Client: My target is kinetoplastid membrane protein 11C from Leishmania infantum: MATTYEEFSAKLDRLDEEFNRKMQEQNAKFFADKPDESTLSPEMKEHYEKFERMIREHTEKFNKKMHEHSEHFKQKFAELLEQQKAAQYPSK
The starting binder is an antibody Fv: VH: QITLKESGPTLVKPTQTLTLTCTVSGFDLDDSFLNWIRQPPGKALEWLGVIAGIEYTLYNAAFMSRLTITKDNSKNQVVLTMNNMDPVDTATYYCARIDPGLHPNDLDYWGQGTLVTVSS VL: DIQMTQSPSSLSASVGDRVTITCKASQDIYFFLAWYQQKPGKAPKLLIYDADTLETGVPDRFSGSGYGTDFTFTISSLQPEDIATYFCQQALLFPLTFGQGTKLEIK
How does it sit?

Consultant: All structures and outcomes here are computed predictions, untested by experiment. Numbering is sequential along each chain; binder residues are marked heavy or light, and all others are the target's.

The Fv lies across the target's helices. Heavy Phe33, heavy Ala52, heavy Leu58 and light Phe94 surround Phe30. In CDR-H3, heavy Pro100 rests on Met54 and His58, and heavy Asn105 hydrogen-bonds to His58. The CDR-L1 aromatics cover Phe19, Phe62 and Met66, while light Asp50 forms a salt bridge with Lys65.

Client: Can you tell me whether heavy Pro104Gly with light Phe32Trp and light Ala91Gly damages the interface?

Consultant: Yes, predicted binding probably suffers. Heavy Pro104 lies against Lys61, Phe62 and Lys65, with a backbone hydrogen bond to His58; glycine gives up nearly all of that. Light Trp32 keeps the old ring's partners, and light 91 still grazes Phe62. No single replacement can be blamed.

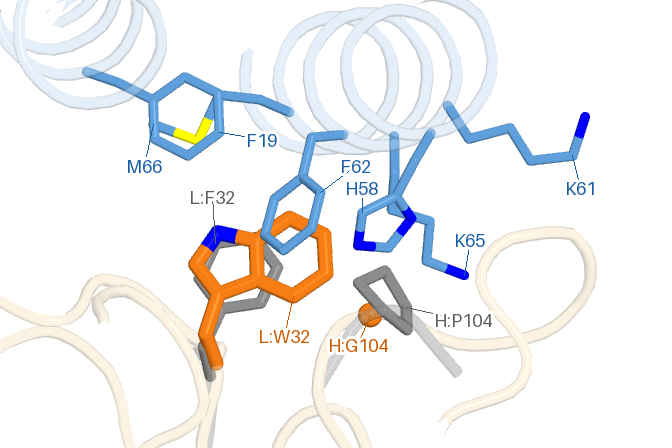
Light Phe32Trp and heavy Pro104Gly, with old side chains gray, new ones orange and target residues, including Phe19, Phe62 and Lys65, blue. Each close-up shows one of several predicted models, with close polar atoms joined by dashes; the discussion ignores those that don't recur across predictions.

Client: True or false: with heavy Ile54His, heavy Pro100Met and light Phe32Met, the binder falls behind the start.

Consultant: Probably true, by the predictions. Heavy His54 adds Met44 and heavy Met100 adds Ile55, but light Met32 keeps only Phe62, losing Phe19 and Lys65. A flexible chain may span that patch less well than a ring.

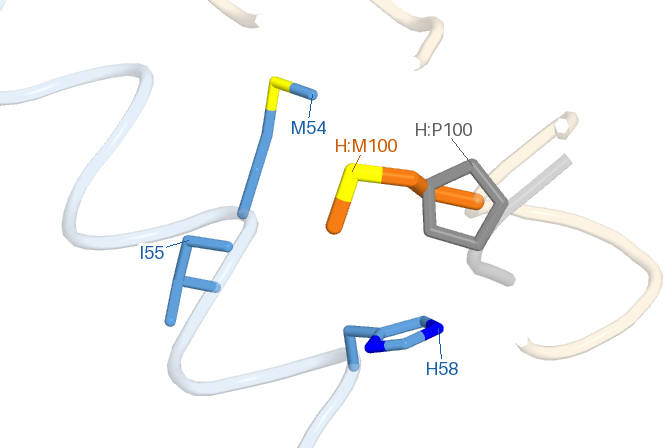
Heavy Pro100Met with target Met54, Ile55 and His58.

Client: What do heavy Pro100Tyr and light Phe31Asn do to affinity?

Consultant: They lower predicted affinity sharply. The old residues touch Met54 and His58, and Lys65, Met66 and His69, respectively. The mutant has no reliable pose, so contacts cannot explain the drop.

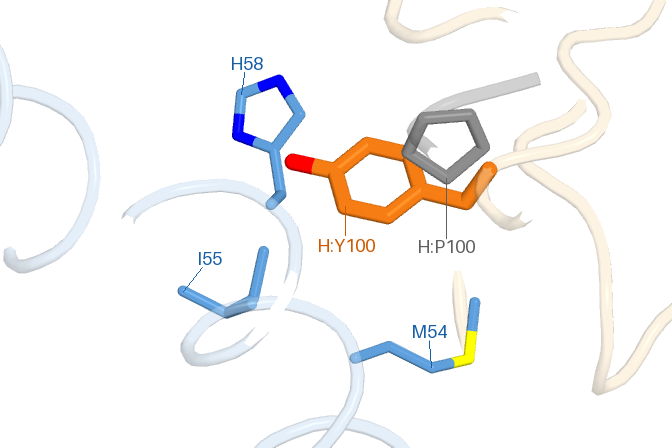
Heavy Pro100Tyr with target Met54, Ile55 and His58.

Client: Do heavy Pro104Asp, light Phe31Ile and light Ala91Gly weaken or strengthen binding?

Consultant: They weaken it in the model. Heavy Asp104 gains a salt bridge to Lys65 but leaves Lys61, the smaller light Ile31 loses Met66, and light 91 stays marginal. Neighbouring heavy Asn105 also lets go of His58 and Phe62, which may outweigh the new charge pair.

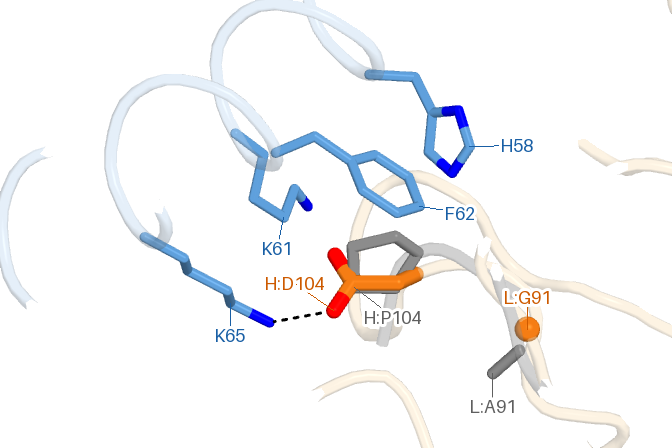
Heavy Pro104Asp and light Ala91Gly with target His58, Lys61, Phe62 and Lys65.

Client: Does the mutant with heavy Gly101Asp and light Phe32Trp enhance binding?

Consultant: No, predicted binding is about unaltered. Where glycine only brushes Lys61, heavy Asp101 makes a backbone hydrogen bond, but its acid sits near Glu57, so bonding and repulsion may cancel. Light Trp32 retains the same partners.

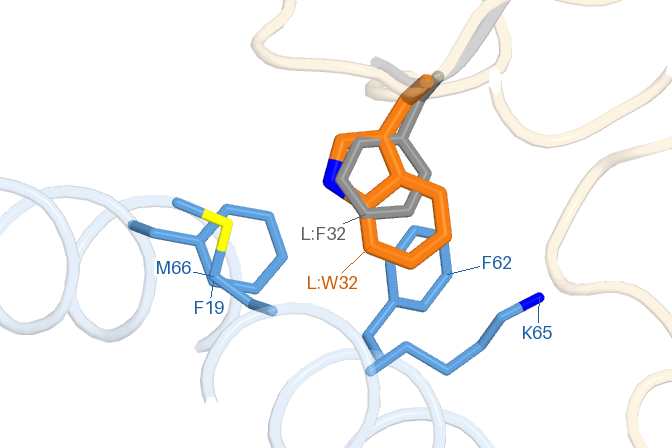
Light Phe32Trp with target Phe19, Phe62, Lys65 and Met66.

Client: If built, would a mutant with heavy Pro100Asp, light Phe31Arg and light Phe94Asn beat the start?

Consultant: Probably not; the model suggests it falls short. Heavy Asp100 loses the packing against Met54 and His58, and light Asn94 that against Gln26 and Phe30. Light Arg31 bonds to the backbone of Lys65 but brings like charges together. New hydrogen bonds seem a poor trade for that nonpolar contact.

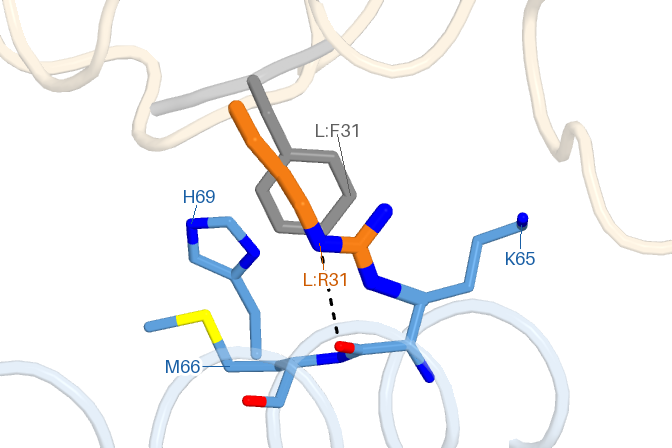
Light Phe31Arg with target Lys65, Met66 and His69.

Client: Can you tell me whether light Phe32Trp alone harms the interface?

Consultant: No, binding is expected to hold. Either ring covers Phe19, Phe62 and Lys65, so the larger one seems tolerated without benefit.

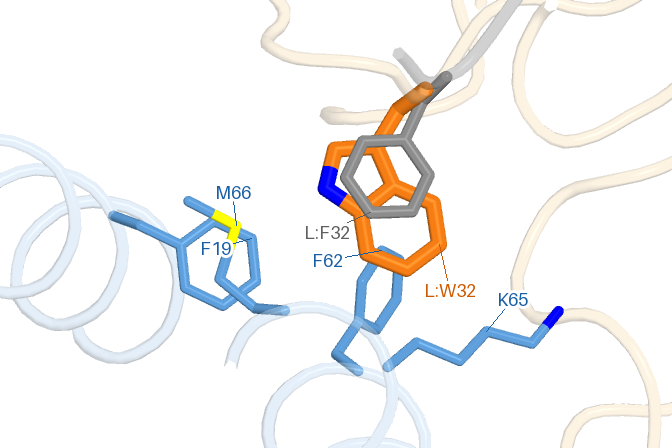
Light Phe32Trp among target Phe19, Phe62, Lys65 and Met66.

Client: True or false: with heavy Ala52Asn and light Phe94Ser, the binder no longer binds as well.

Consultant: True, it is predicted to bind far less well. Heavy Ala52 fits against Phe30 and Phe51, and light Phe94 against Gln26 and Phe30. Polar replacements plausibly suit this aromatic patch badly, though no dependable pose shows how.

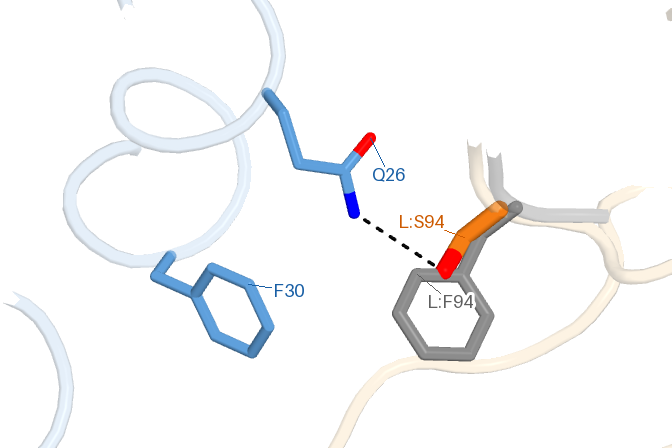
Light Phe94Ser with target Gln26 and Phe30.

Client: What do heavy Asp30Phe and heavy Leu58Val do to affinity?

Consultant: Nothing meaningful; computed affinity holds steady. The aspartate only skims Met54, whereas the ring covers His47, Lys50 and Met54. Heavy Val58 keeps Lys29 and Phe30. However, heavy Phe33 loses Met54 and heavy Ile54 loses His47, so contact may simply be redistributed.

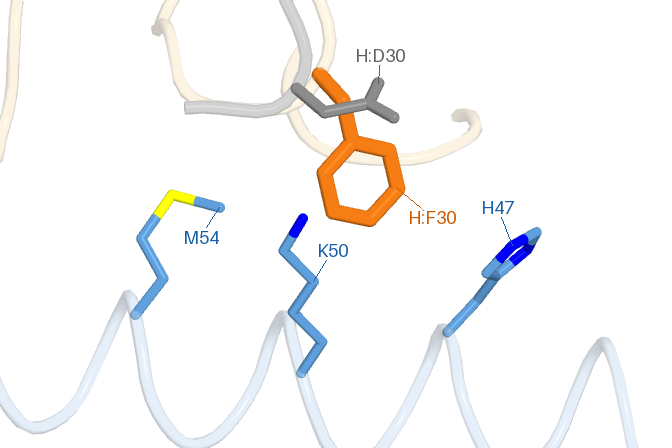
Heavy Asp30Phe with target His47, Lys50 and Met54.

Client: Do heavy Ile54Pro and light Phe32Trp weaken or strengthen binding?

Consultant: They weaken predicted binding. Heavy 54 moves from His47 to Met44 and Phe51. Since light Phe32Trp is neutral alone, proline is the likelier cause, perhaps by constraining the CDR-H2 backbone.

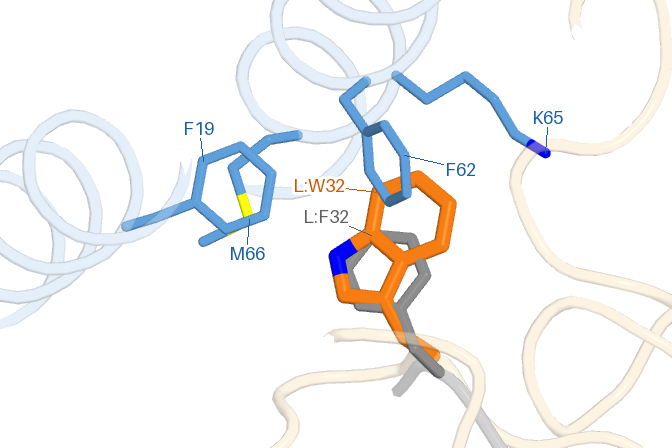
Light Phe32Trp beside target Phe19, Phe62, Lys65 and Met66.

Client: Does combining heavy Phe33Asn, heavy Ile54Leu and heavy Leu58Lys enhance binding?

Consultant: No, it greatly reduces modelled binding, and the new contacts cannot be trusted. The mutant removes a ring spanning Phe30, Met54, Ile55 and His58, alters the side chain at His47, and puts a positive charge where leucine meets Lys29. Lost packing and repulsion could both contribute.

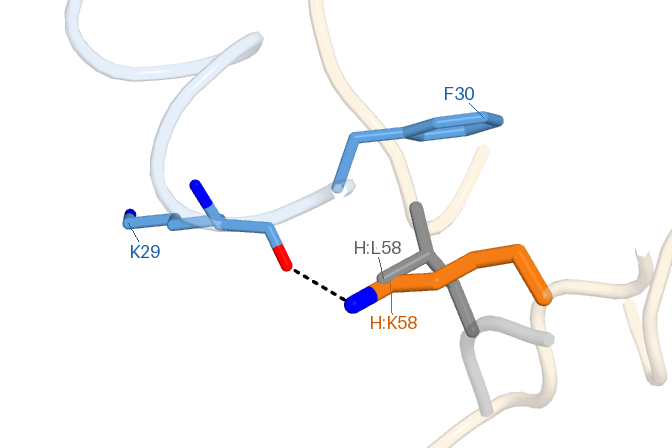
Heavy Leu58Lys with target Lys29 and Phe30.

Client: Assuming heavy Glu55Phe were built, would it beat the start?

Consultant: Most likely, yes; it is predicted to bind better and becomes the current lead. The CDR-H2 glutamate hardly reaches Met44 and Tyr48, while phenylalanine settles against both. A nonpolar ring presumably suits methionine and tyrosine better than a charge does. Heavy Val50 also picks up Phe30.

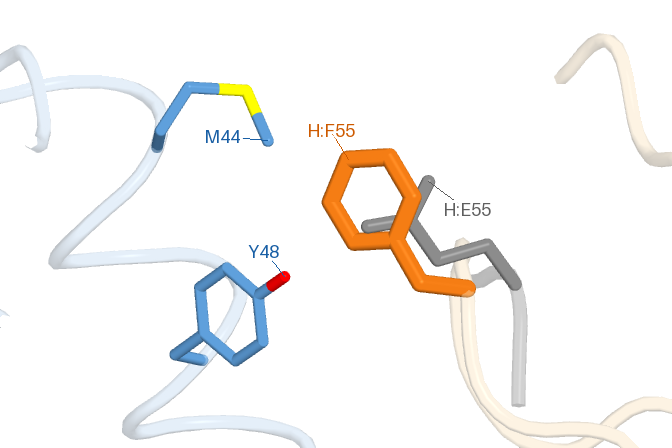
Heavy Glu55Phe with target Met44 and Tyr48.

Client: Can you tell me whether adding heavy Tyr56Glu, heavy His103Glu and heavy Pro104Val damages the interface?

Consultant: No, predicted binding benefits slightly, and all three join the current lead. Heavy Glu56 keeps Phe30 and Phe51, trading Tyr48 for a hydrogen bond to His47. Heavy Glu103 turns a hydrogen bond with Lys65 into a salt bridge, and heavy Val104 preserves proline's packing. The polar pairings may help, but neither is isolated.

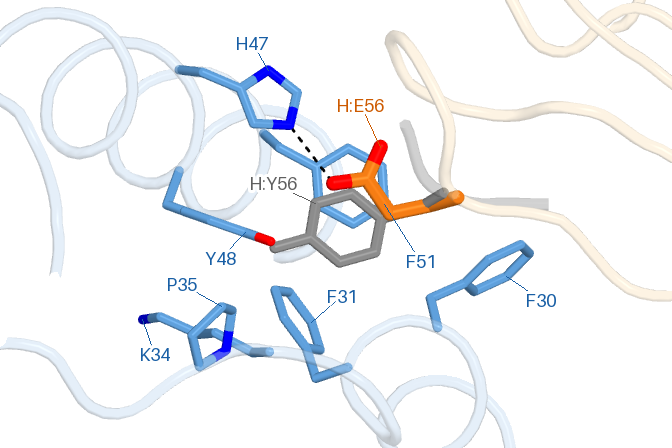
Heavy Tyr56Glu with target Phe30, His47, Tyr48 and Phe51.

Client: True or false: with light Tyr30Phe and light Phe94Gln, the binder trails the current lead.

Consultant: True, it binds less well in the model. Light Phe30 keeps Phe19 and Met66 and adds Leu15. Light Gln94 gains a hydrogen bond to Gln26 but leaves target Phe30, as does heavy Val50. Uncovering that ring may be the cost, although heavy Glu103 also loses its salt bridge.

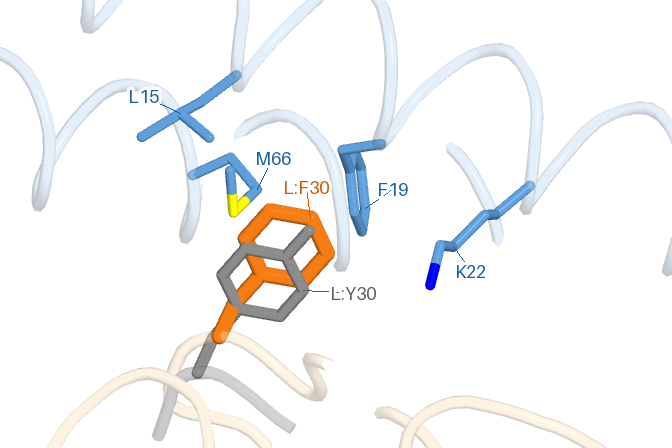
Light Tyr30Phe with target Leu15, Phe19, Lys22 and Met66.

Client: What do heavy Pro100Ser and heavy Asn105Tyr do to affinity?

Consultant: They lower predicted affinity greatly. Both original residues engage His58, so the replacements may disrupt CDR-H3's fit there, but the pose is too uncertain to tell.

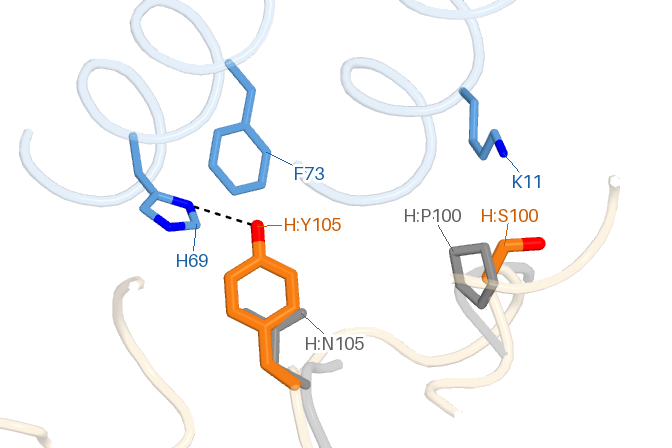
Heavy Pro100Ser and heavy Asn105Tyr with target Lys11, His69 and Phe73, the old binder overlaid on the new pose.

Client: Do heavy Asn105Asp, light Tyr30Phe and light Asp52Thr weaken or strengthen binding?

Consultant: They weaken computed binding. Heavy Asp105 keeps His58 and Phe62 and gains a salt bridge to Lys61, yet heavy Glu103 loses its own, and heavy Val104 leaves Lys61 and Phe62. Another acid may unsettle the loop. Light 30 keeps its partners, and light 52 has no steady contact either way.

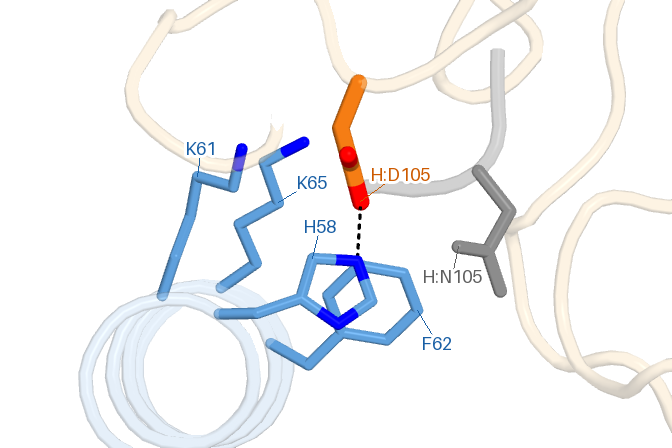
Heavy Asn105Asp with target His58, Lys61, Phe62 and Lys65, the old binder overlaid on the new pose.

Client: Does the mutant with heavy Val104Gly and light Phe31Ile enhance binding?

Consultant: Yes, it enhances predicted binding and becomes the current lead. Glycine surrenders valine's packing and light Ile31 loses Met66, but heavy Leu102 gains a backbone hydrogen bond to His58, and heavy Glu103 swaps its salt bridge for packing along Lys61 and Lys65. Glycine may let the loop resettle. Each replacement also appears in an earlier mutant that fares worse, or probably so, suggesting that context matters.

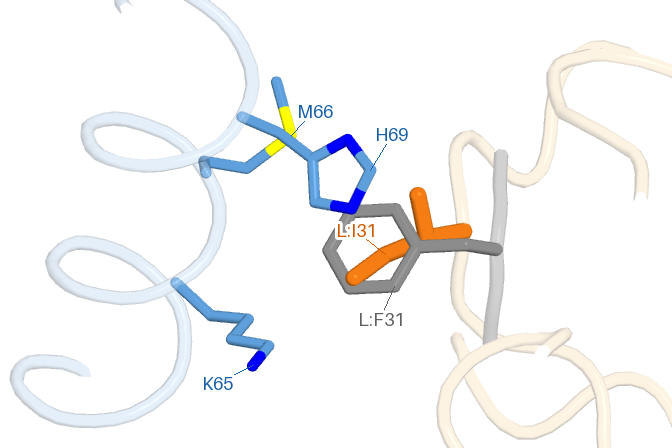
Light Phe31Ile with target Lys65, Met66 and His69.

Client: Which design is best overall?

Consultant: That one, predicted to bind far better than the start. It carries heavy Glu55Phe, heavy Tyr56Glu, heavy His103Glu, heavy Pro104Gly and light Phe31Ile: VH: QITLKESGPTLVKPTQTLTLTCTVSGFDLDDSFLNWIRQPPGKALEWLGVIAGIFETLYNAAFMSRLTITKDNSKNQVVLTMNNMDPVDTATYYCARIDPGLEGNDLDYWGQGTLVTVSS VL: DIQMTQSPSSLSASVGDRVTITCKASQDIYIFLAWYQQKPGKAPKLLIYDADTLETGVPDRFSGSGYGTDFTFTISSLQPEDIATYFCQQALLFPLTFGQGTKLEIK

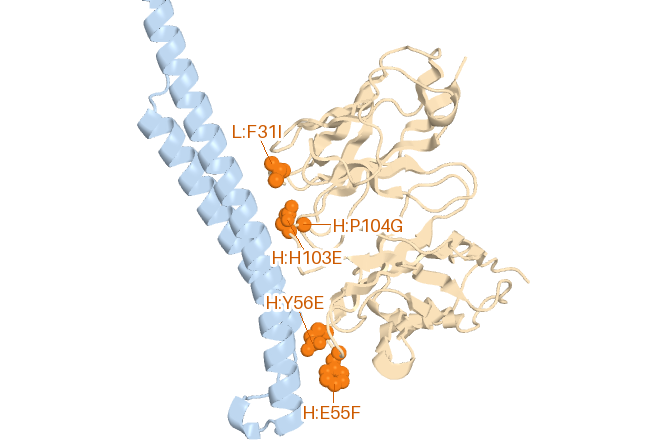
The final complex, target pale blue and binder pale orange, with side chains changed from the start as orange spheres.

Client: What does this target want from a binder?

Consultant: The predictions favor nonpolar cover along its helices: heavy Phe33 on Met54 and Ile55, small heavy Ala52 and aromatic light Phe94 on Phe30, and a ring at light 32 on Phe19 and Phe62. Heavy Phe55 beside Met44 is the one gain isolated to a single replacement.

They also favor keeping heavy Pro100 and heavy Asn105 at His58, with acidic light Asp50 and heavy Glu103 near Lys65 and heavy Glu56 at His47. In that setting, flexible heavy Gly104 and aliphatic light Ile31 do well together.

They lean against polar replacements around target Phe30, proline at heavy 54, and giving up packing merely to add a hydrogen bond or salt bridge, though those warnings all come from mutants with several replacements.